Our target is a tail assembly chaperone from Caudoviricetes: MAKQPQFTVRDIDGEPIAGDDRLDSSLKYIAAEADGYITNRAQEVVYDARPVALPEESPDEEEDDSAEDRVRS

We start from this antibody Fv, with its heavy chain (HC) and light chain (LC) each numbered sequentially: VH: EVQLVQSGAEVKKPGESLKISCKGSGYIITNLVIGWVRQMPGKGLEWMGMIFLDDSDTRYSPSFQGQVTISADKSITTAYLQWSSLKASDTAMYYCARVRFIEYVFILDPWGQGTLVTVSS VL: DIVMTQTPLSSPVTLGQPASISCRSSQSLKNYAGNNVLSWLQQRPGQPPRLLIYKGSTRFSGVPDRFSGSGAGTDFTLKISRVEAEDVGVYYCMQGVQLPYTFGGGTKVEIK

The two are predicted to dock like this:
């Protein structure tokens, strides 16, 4: 990406995985499926799909080995 | 696991309307996204568009914008593909597929069984 | 739109022999994260498509290891190491890097 987008989707480790100039359903879907969040150019979080008990204390959570773990019964 | 079950085959005449369905079953908690794919007789696959069931946000392929309506009823986990006035050239197999984001890429899995639409005078 | 070009159009293969299918895209299929958003689909006669390979080279669950994918960027290959009767059908590559998603024209694999 040569141009910095207005909104950046980040995974749980903060790595950028998608971006767009509009905060739309596609970006929110990617964030939700990755247990991630979306930042604007000011690095403010504008959408947050990270687990409620923030996982920074849980370094290796293999039960999230696929997006389906968030939809498990 | 998600399964997609489509409505049955249709035989229609030009000018008639039609609405076909794609119902998700198994367990689906959130974030179902359904895409529609056309396959004309003896031809390949064509992306028509998709819908996010959570908020009914819809994205059309430019080739199909204004030609069909994609909609959903979230309460019964169902997406729809609709024509207001069918043409003979709409004769095709229509598939739905779940759009998934897995390991940082989009895939189509699973697919519905298909709905054959035949439009002839 | 990203144009996906598949070759060959038809691949008649002796049972037990390999098959190789090429897919080329008009632009890179790498996304923000650097992954190739390229899937291979199989459509057996009278059946819906099913996913075989994603990310260019990753086999989907339940897919036999005689199927393998390789390539990156704009050039991708699907190989079937030993074609079996159940492998008859049409194979499609698909890009999911940008909308509209686009498919290759298909390659028919058949036993000769």
């Amino acid at each position: 990406m040569a141009k910095q987008p207005q909104f950046t989707v980040r995974d749980i480790d903060g790595e950028p995985i998608a971006g767009d100039d509009r905060l739309d359903s596609s970006l929110k879907y990617i964030a939700a499926e990755a247990d991630g969040y979306i930042t604007n150019r000011a690095q403010e979080v504008v959408y947050d799909a990270r687990p409620v008990a923030l996982p920074e204390e849980s370094p290796d959570e293999e039960e999230d080995d696929s997006a389906e773990d968030r939809v498990r019964s | 696991e998600v399964q997609l079950v489509q409505s049955g085959a249709e035989v229609k005449k030009p000018g008639e309307s039609l609405k076909i369905s794609c119902k998700g079953s198994g367990y689906i908690i959130t974030n179902l996204v359904i895409g529609w794919v056309r396959q004309m007789p003896g031809k390949g696959l064509e992306w028509m568009g998709m819908i996010f069931l959570d908020d009914s946000d819809t994205r059309y392929s430019p080739s199909f914008q204004g030609q069909v309506t994609i909609s959903a009823d979230k309460s019964i986990t169902t997406a729809y593909l609709q024509w207001s006035s069918l043409k003979a050239s709409d004769t095709a197999m229509y598939y739905c597929a779940r759009v998934r984001f897995i390991e940082y890429v989009f895939i189509l899995d699973p697919w519905g069984q298909g709905t054959l639409v035949t439009v002839s005078s | 739109d990203i144009v996906m070009t598949q070759t060959p159009l038809s691949s008649p293969v002796t049972l037990g022999q390999p098959a190789s299918i090429s897919c080329r895209s008009s632009q890179s299929l790498k996304n923000y994260a650097g992954n190739n958003v390229l899937s291979w689909l199989q459509q057996r006669p009278g059946q819906p498509p099913r996913l075989l390979i994603y990310k260019g080279s990753t086999r989907f669950s339940g897919v036999p290891d005689r199927f393998s994918g390789s390539g990156a960027g704009t050039d991708f290959t699907l190989k079937i190491s030993r074609v079996e009767a159940e492998d008859v059908g049409v194979y499609y590559c698909m890009q999911g890097v940008q909308l509209p998603y686009t498919f290759g024209g298909g390659t028919k694999v058949e036993i000769k």

All the structures and binding effects that follow are computed predictions, judged at the interface, rather than measurements.

## HC F101Y

Our first mutant, HC F101Y, is predicted to strengthen binding and becomes the incumbent, the design we build on and compare against. Both rings at this CDR-H3 position rest against the target's helical I30 and E33. The added hydroxyl makes no evident hydrogen bond, and HC Y104 loses some packing against target D11, so the contacts leave the gain unexplained.

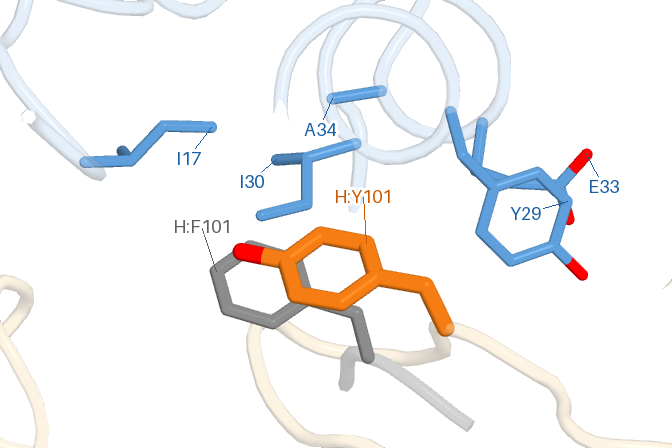
HC F101Y, with the old side chain gray, the new one orange, and target residues including I30 and E33 blue. These views use one predicted model apiece and draw its polar contacts as dashes; only those that persist from model to model count as bonds in the text.

## HC Y101K

At the same position, HC Y101K is predicted to weaken binding sharply. You might expect lysine to pair with target E33, but the antibody can no longer be placed reliably. Presumably a flexible, charged chain is a poor substitute for a ring against target I30.

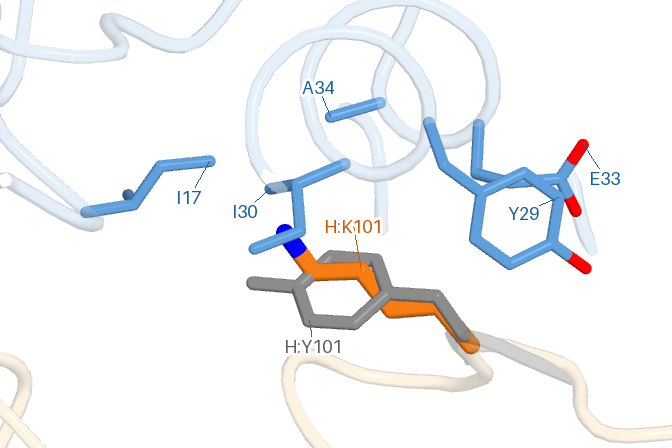
HC Y101K, overlaid on the earlier pose beside target I30 and E33.

## HC F52W+Y104R

Next comes HC F52W+Y104R, which is predicted to diminish binding greatly. In the incumbent, HC F52 in CDR-H2 lies against target S25, S26 and Y29, while HC Y104 in CDR-H3 touches target I17 and hydrogen-bonds to target D11. The mutant has no dependable binding arrangement. Tryptophan may crowd the helix, or arginine may cover I17 poorly, but we cannot separate the two.

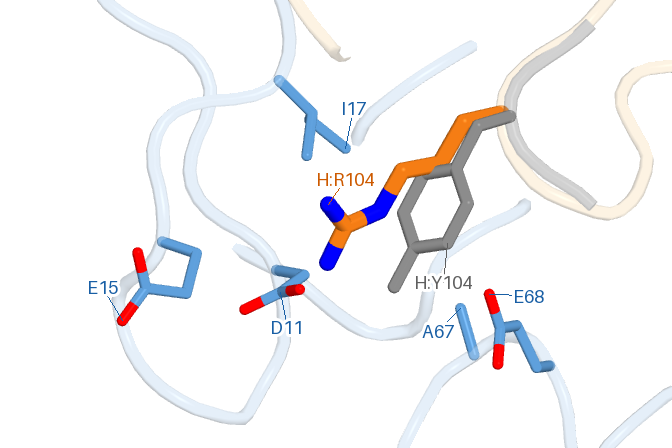
HC Y104R, overlaid on the earlier pose near target D11, E15 and I17.

## HC Y101V+Y104I

HC Y101V+Y104I is predicted to weaken binding severely, and its placement is uncertain. Both replacements are hydrophobic, but these smaller, branched chains may not reach target I30 and I17 as the rings do. Isoleucine also lacks a hydroxyl to offer target D11. Either replacement could be responsible.

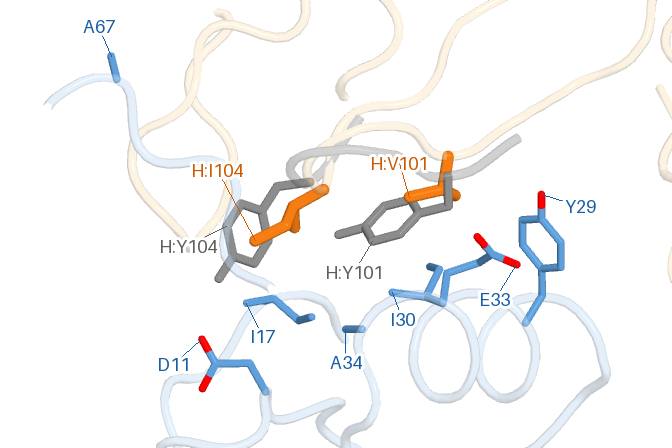
HC Y101V+Y104I with target D11, I17, I30 and E33.

## HC E103R

Now we reverse a charge in CDR-H3 with HC E103R, and predicted binding is essentially unchanged. Neither side chain keeps a steady contact with the target, which probably explains the indifference. The incumbent retains its glutamate.

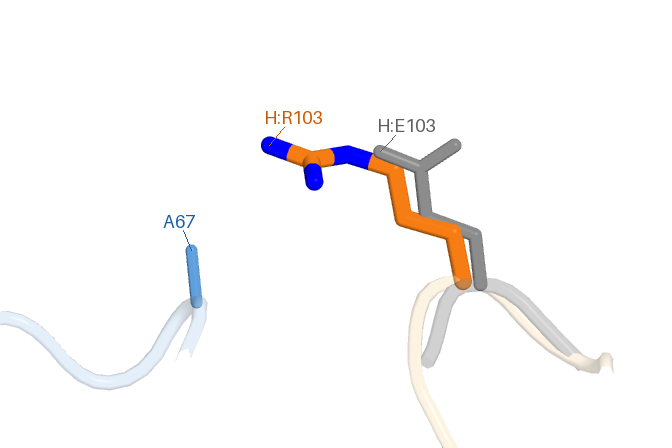
HC E103R near target A67, with the old binder overlaid on the new pose.

## HC F52Y+Y101N

Combining HC F52Y+Y101N is predicted to diminish binding drastically, and no convincing complex emerges. Asparagine gives up the ring against target I30 and E33, a loss that fits what we saw with lysine. However, the extra hydroxyl at HC 52 could also disturb the fit around target S25, S26 and Y29.

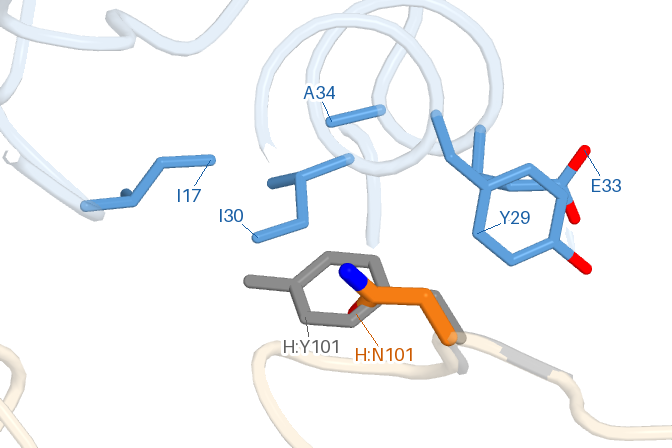
HC Y101N, superimposed on the earlier pose by target I30 and E33.

## HC R59Y + LC Y32L

Changing both chains with HC R59Y + LC Y32L is predicted to weaken binding greatly. In the incumbent, HC R59 in CDR-H2 forms a salt bridge with target D24 and a hydrogen bond to target S26. LC Y32, in CDR-L1, covers target P16, I17 and A18. Tyrosine cannot preserve the salt bridge, and leucine has a different shape from the ring it replaces. Without a trustworthy structure or either replacement alone, we cannot divide the blame.

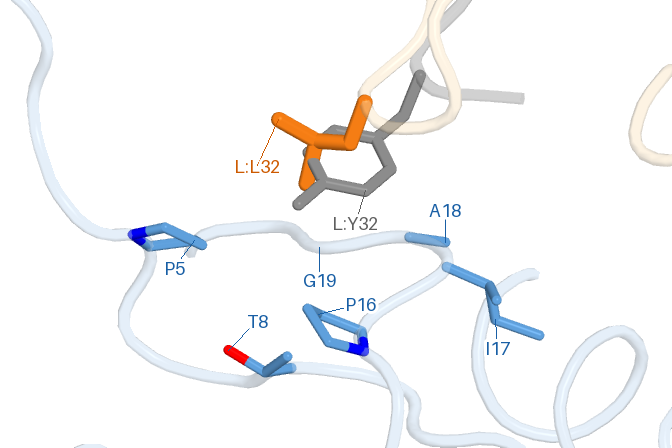
LC Y32L alongside target P16, I17, A18 and G19.

## LC Y32N

What about LC Y32N on its own? It is predicted to diminish binding steeply, leaving the antibody's position unresolved. Target P16, I17 and A18 form a nonpolar patch where a loop enters a strand, and a short, polar amide is probably ill suited to covering it.

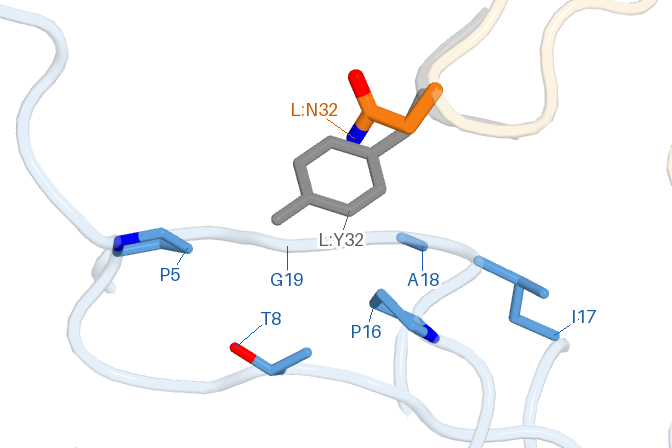
LC Y32N, overlaid on the earlier pose next to target P16, I17 and A18.

## LC Y32M

Staying at this position, LC Y32M is predicted to boost binding, and it joins HC F101Y in the incumbent. Methionine meets the same target residues as tyrosine, P16, I17 and A18, so a ring is not essential here. Its flexible, unbranched, nonpolar chain may simply mold to the patch more closely.

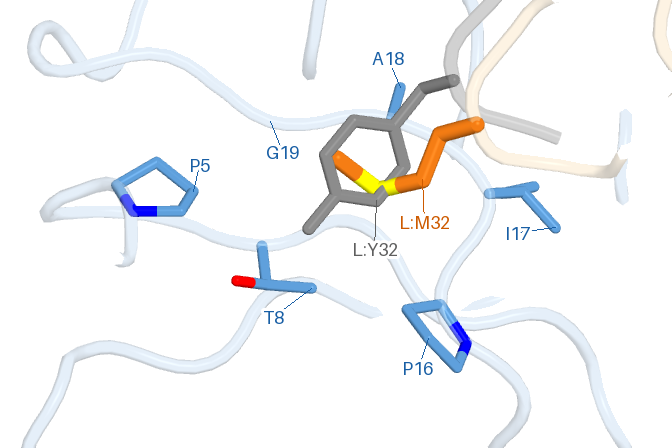
LC Y32M with target P16, I17 and A18.

## HC Y104T+F106D

Back in CDR-H3, HC Y104T+F106D is predicted to weaken binding dramatically, with no reliable placement. Threonine is probably too short to reproduce the tyrosine's contacts with target D11 and I17. Aspartate, meanwhile, puts a charge where HC F106 nestles against target Y29 and I30. Both are plausible costs.

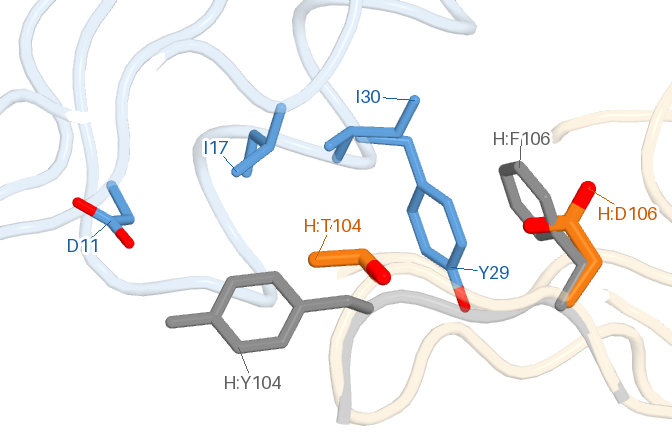
HC Y104T+F106D, superimposed on the earlier pose with target D11, I17, Y29 and I30.

## HC F106I

The single replacement HC F106I is predicted to diminish binding severely. The bound arrangement becomes uncertain even though the side chain stays nonpolar. We can infer that hydrophobicity alone is not enough, and that target Y29 and I30 favor the reach and flat face of phenylalanine.

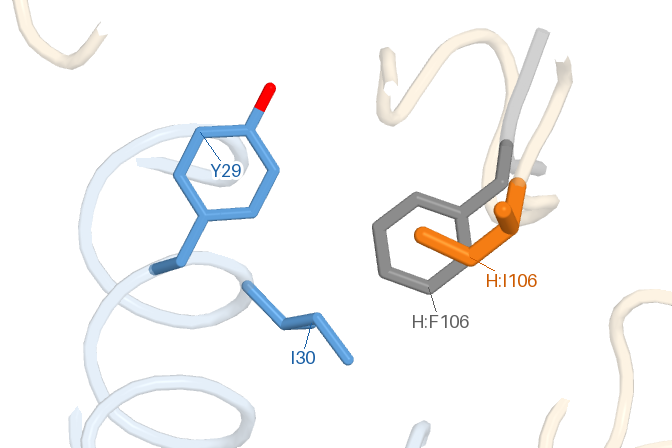
HC F106I beside target Y29 and I30.

## HC N31Q + LC Y101F

Together, HC N31Q + LC Y101F are predicted to strengthen binding, and both enter the incumbent. In CDR-H1, glutamine keeps asparagine's contact with target Y29. Its neighbor HC T30 now settles against target A32 and E33 and hydrogen-bonds to E33, while HC Y101 gives up a contact with target Y29.

LC 101, in CDR-L3, has no lasting contact with the target before or after. A shift in CDR-H1 is therefore an attractive explanation, but neither replacement is tested alone, so the credit stays with the pair.

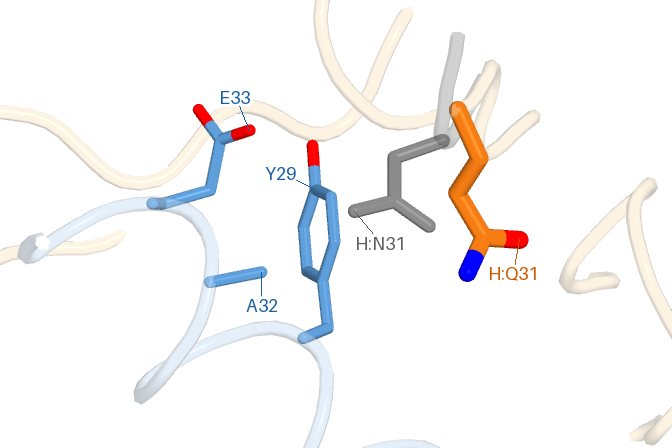
HC N31Q with target Y29, A32 and E33.

## HC Q31P

Putting proline in CDR-H1, HC Q31P, is predicted to weaken binding sharply. Proline still meets target Y29, but HC T30 loses its contact with target A32. Because proline restricts the backbone and removes an amide hydrogen, it may distort the loop that positions this neighbor.

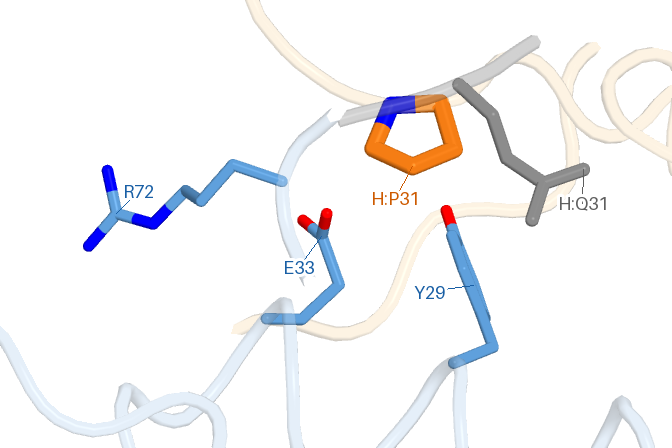
HC Q31P near target Y29, E33 and R72.

## HC Q31P + LC K30V

The mutant HC Q31P + LC K30V is predicted to diminish binding relative to the incumbent. Here proline only grazes target Y29 and E33, and HC T30 again loses target A32. The setback is smaller than with proline alone, but the contacts do not tell us why: neither lysine nor valine at LC 30, in CDR-L1, steadily engages the target.

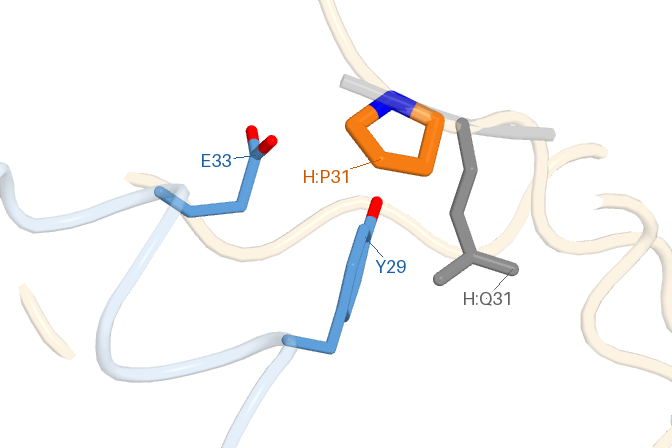
HC Q31P beside target Y29 and E33.

## HC F52H

In CDR-H2, HC F52H is predicted to weaken binding greatly. Histidine keeps the contacts with target S25 and Y29 but loses S26. Although HC D57 gains a hydrogen bond to the backbone of target S25, HC R59 now sits near the similarly charged target R22, and HC T30 loses target A32. The smaller, more polar ring seems to unsettle the surrounding fit.

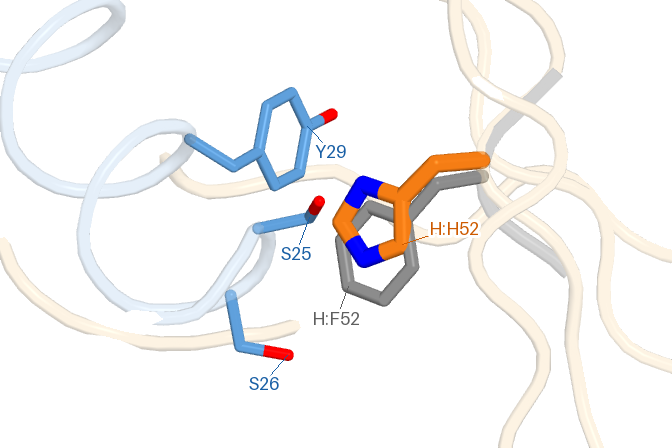
HC F52H with target S25, S26 and Y29.

## What this target asks of a binder

The best design in the series carries HC N31Q+F101Y and LC Y32M+Y101F. Its interface is modeled with confidence, and it is predicted to bind far more strongly than the starting antibody.

Here is its sequence: VH: EVQLVQSGAEVKKPGESLKISCKGSGYIITQLVIGWVRQMPGKGLEWMGMIFLDDSDTRYSPSFQGQVTISADKSITTAYLQWSSLKASDTAMYYCARVRYIEYVFILDPWGQGTLVTVSS VL: DIVMTQTPLSSPVTLGQPASISCRSSQSLKNMAGNNVLSWLQQRPGQPPRLLIYKGSTRFSGVPDRFSGSGAGTDFTLKISRVEAEDVGVYYCMQGVQLPFTFGGGTKVEIK

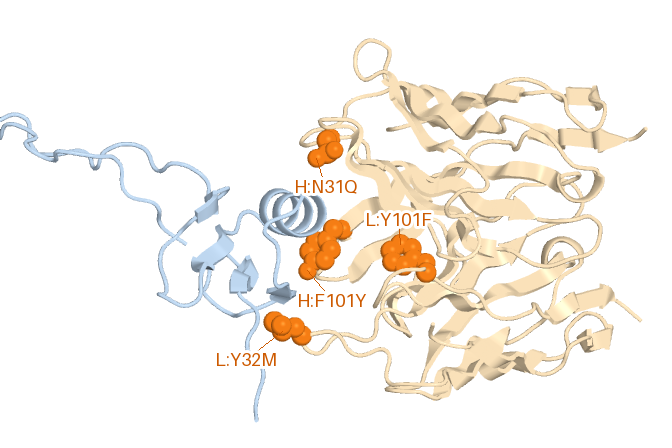
The whole final complex, with the target pale blue, the binder pale orange, and side chains that differ from the start as orange spheres.

So what do the predictions favor? Against the target helix, they favor aromatic rings: phenylalanine at HC 52 over S25, S26 and Y29, phenylalanine at HC 106 against Y29 and I30, and tyrosine at HC 101 beside I30 and E33. Target Y29 is a hub, also touching HC Q31 and V33 and hydrogen-bonding to the backbone of HC V99. On the target's P16 to A18 patch, flexible, nonpolar methionine is the preferred residue among those tried at LC 32, with LC A33 alongside.

Around that core, the favored design keeps polar partners. HC D55 and D57 hydrogen-bond to target S25, HC R59 pairs with target D24, and HC T30 bonds to target E33. HC Y104 does double duty, bonding to target D11 while covering target I17. None of these is varied alone, so their individual importance remains an inference.

The predictions argue against trading the heavy chain's contact rings for smaller or charged side chains, putting a short polar residue at LC 32, or placing proline at HC 31. They favor a binder that covers the target's nonpolar surfaces with side chains of matching shape while keeping the surrounding hydrogen bonds within reach.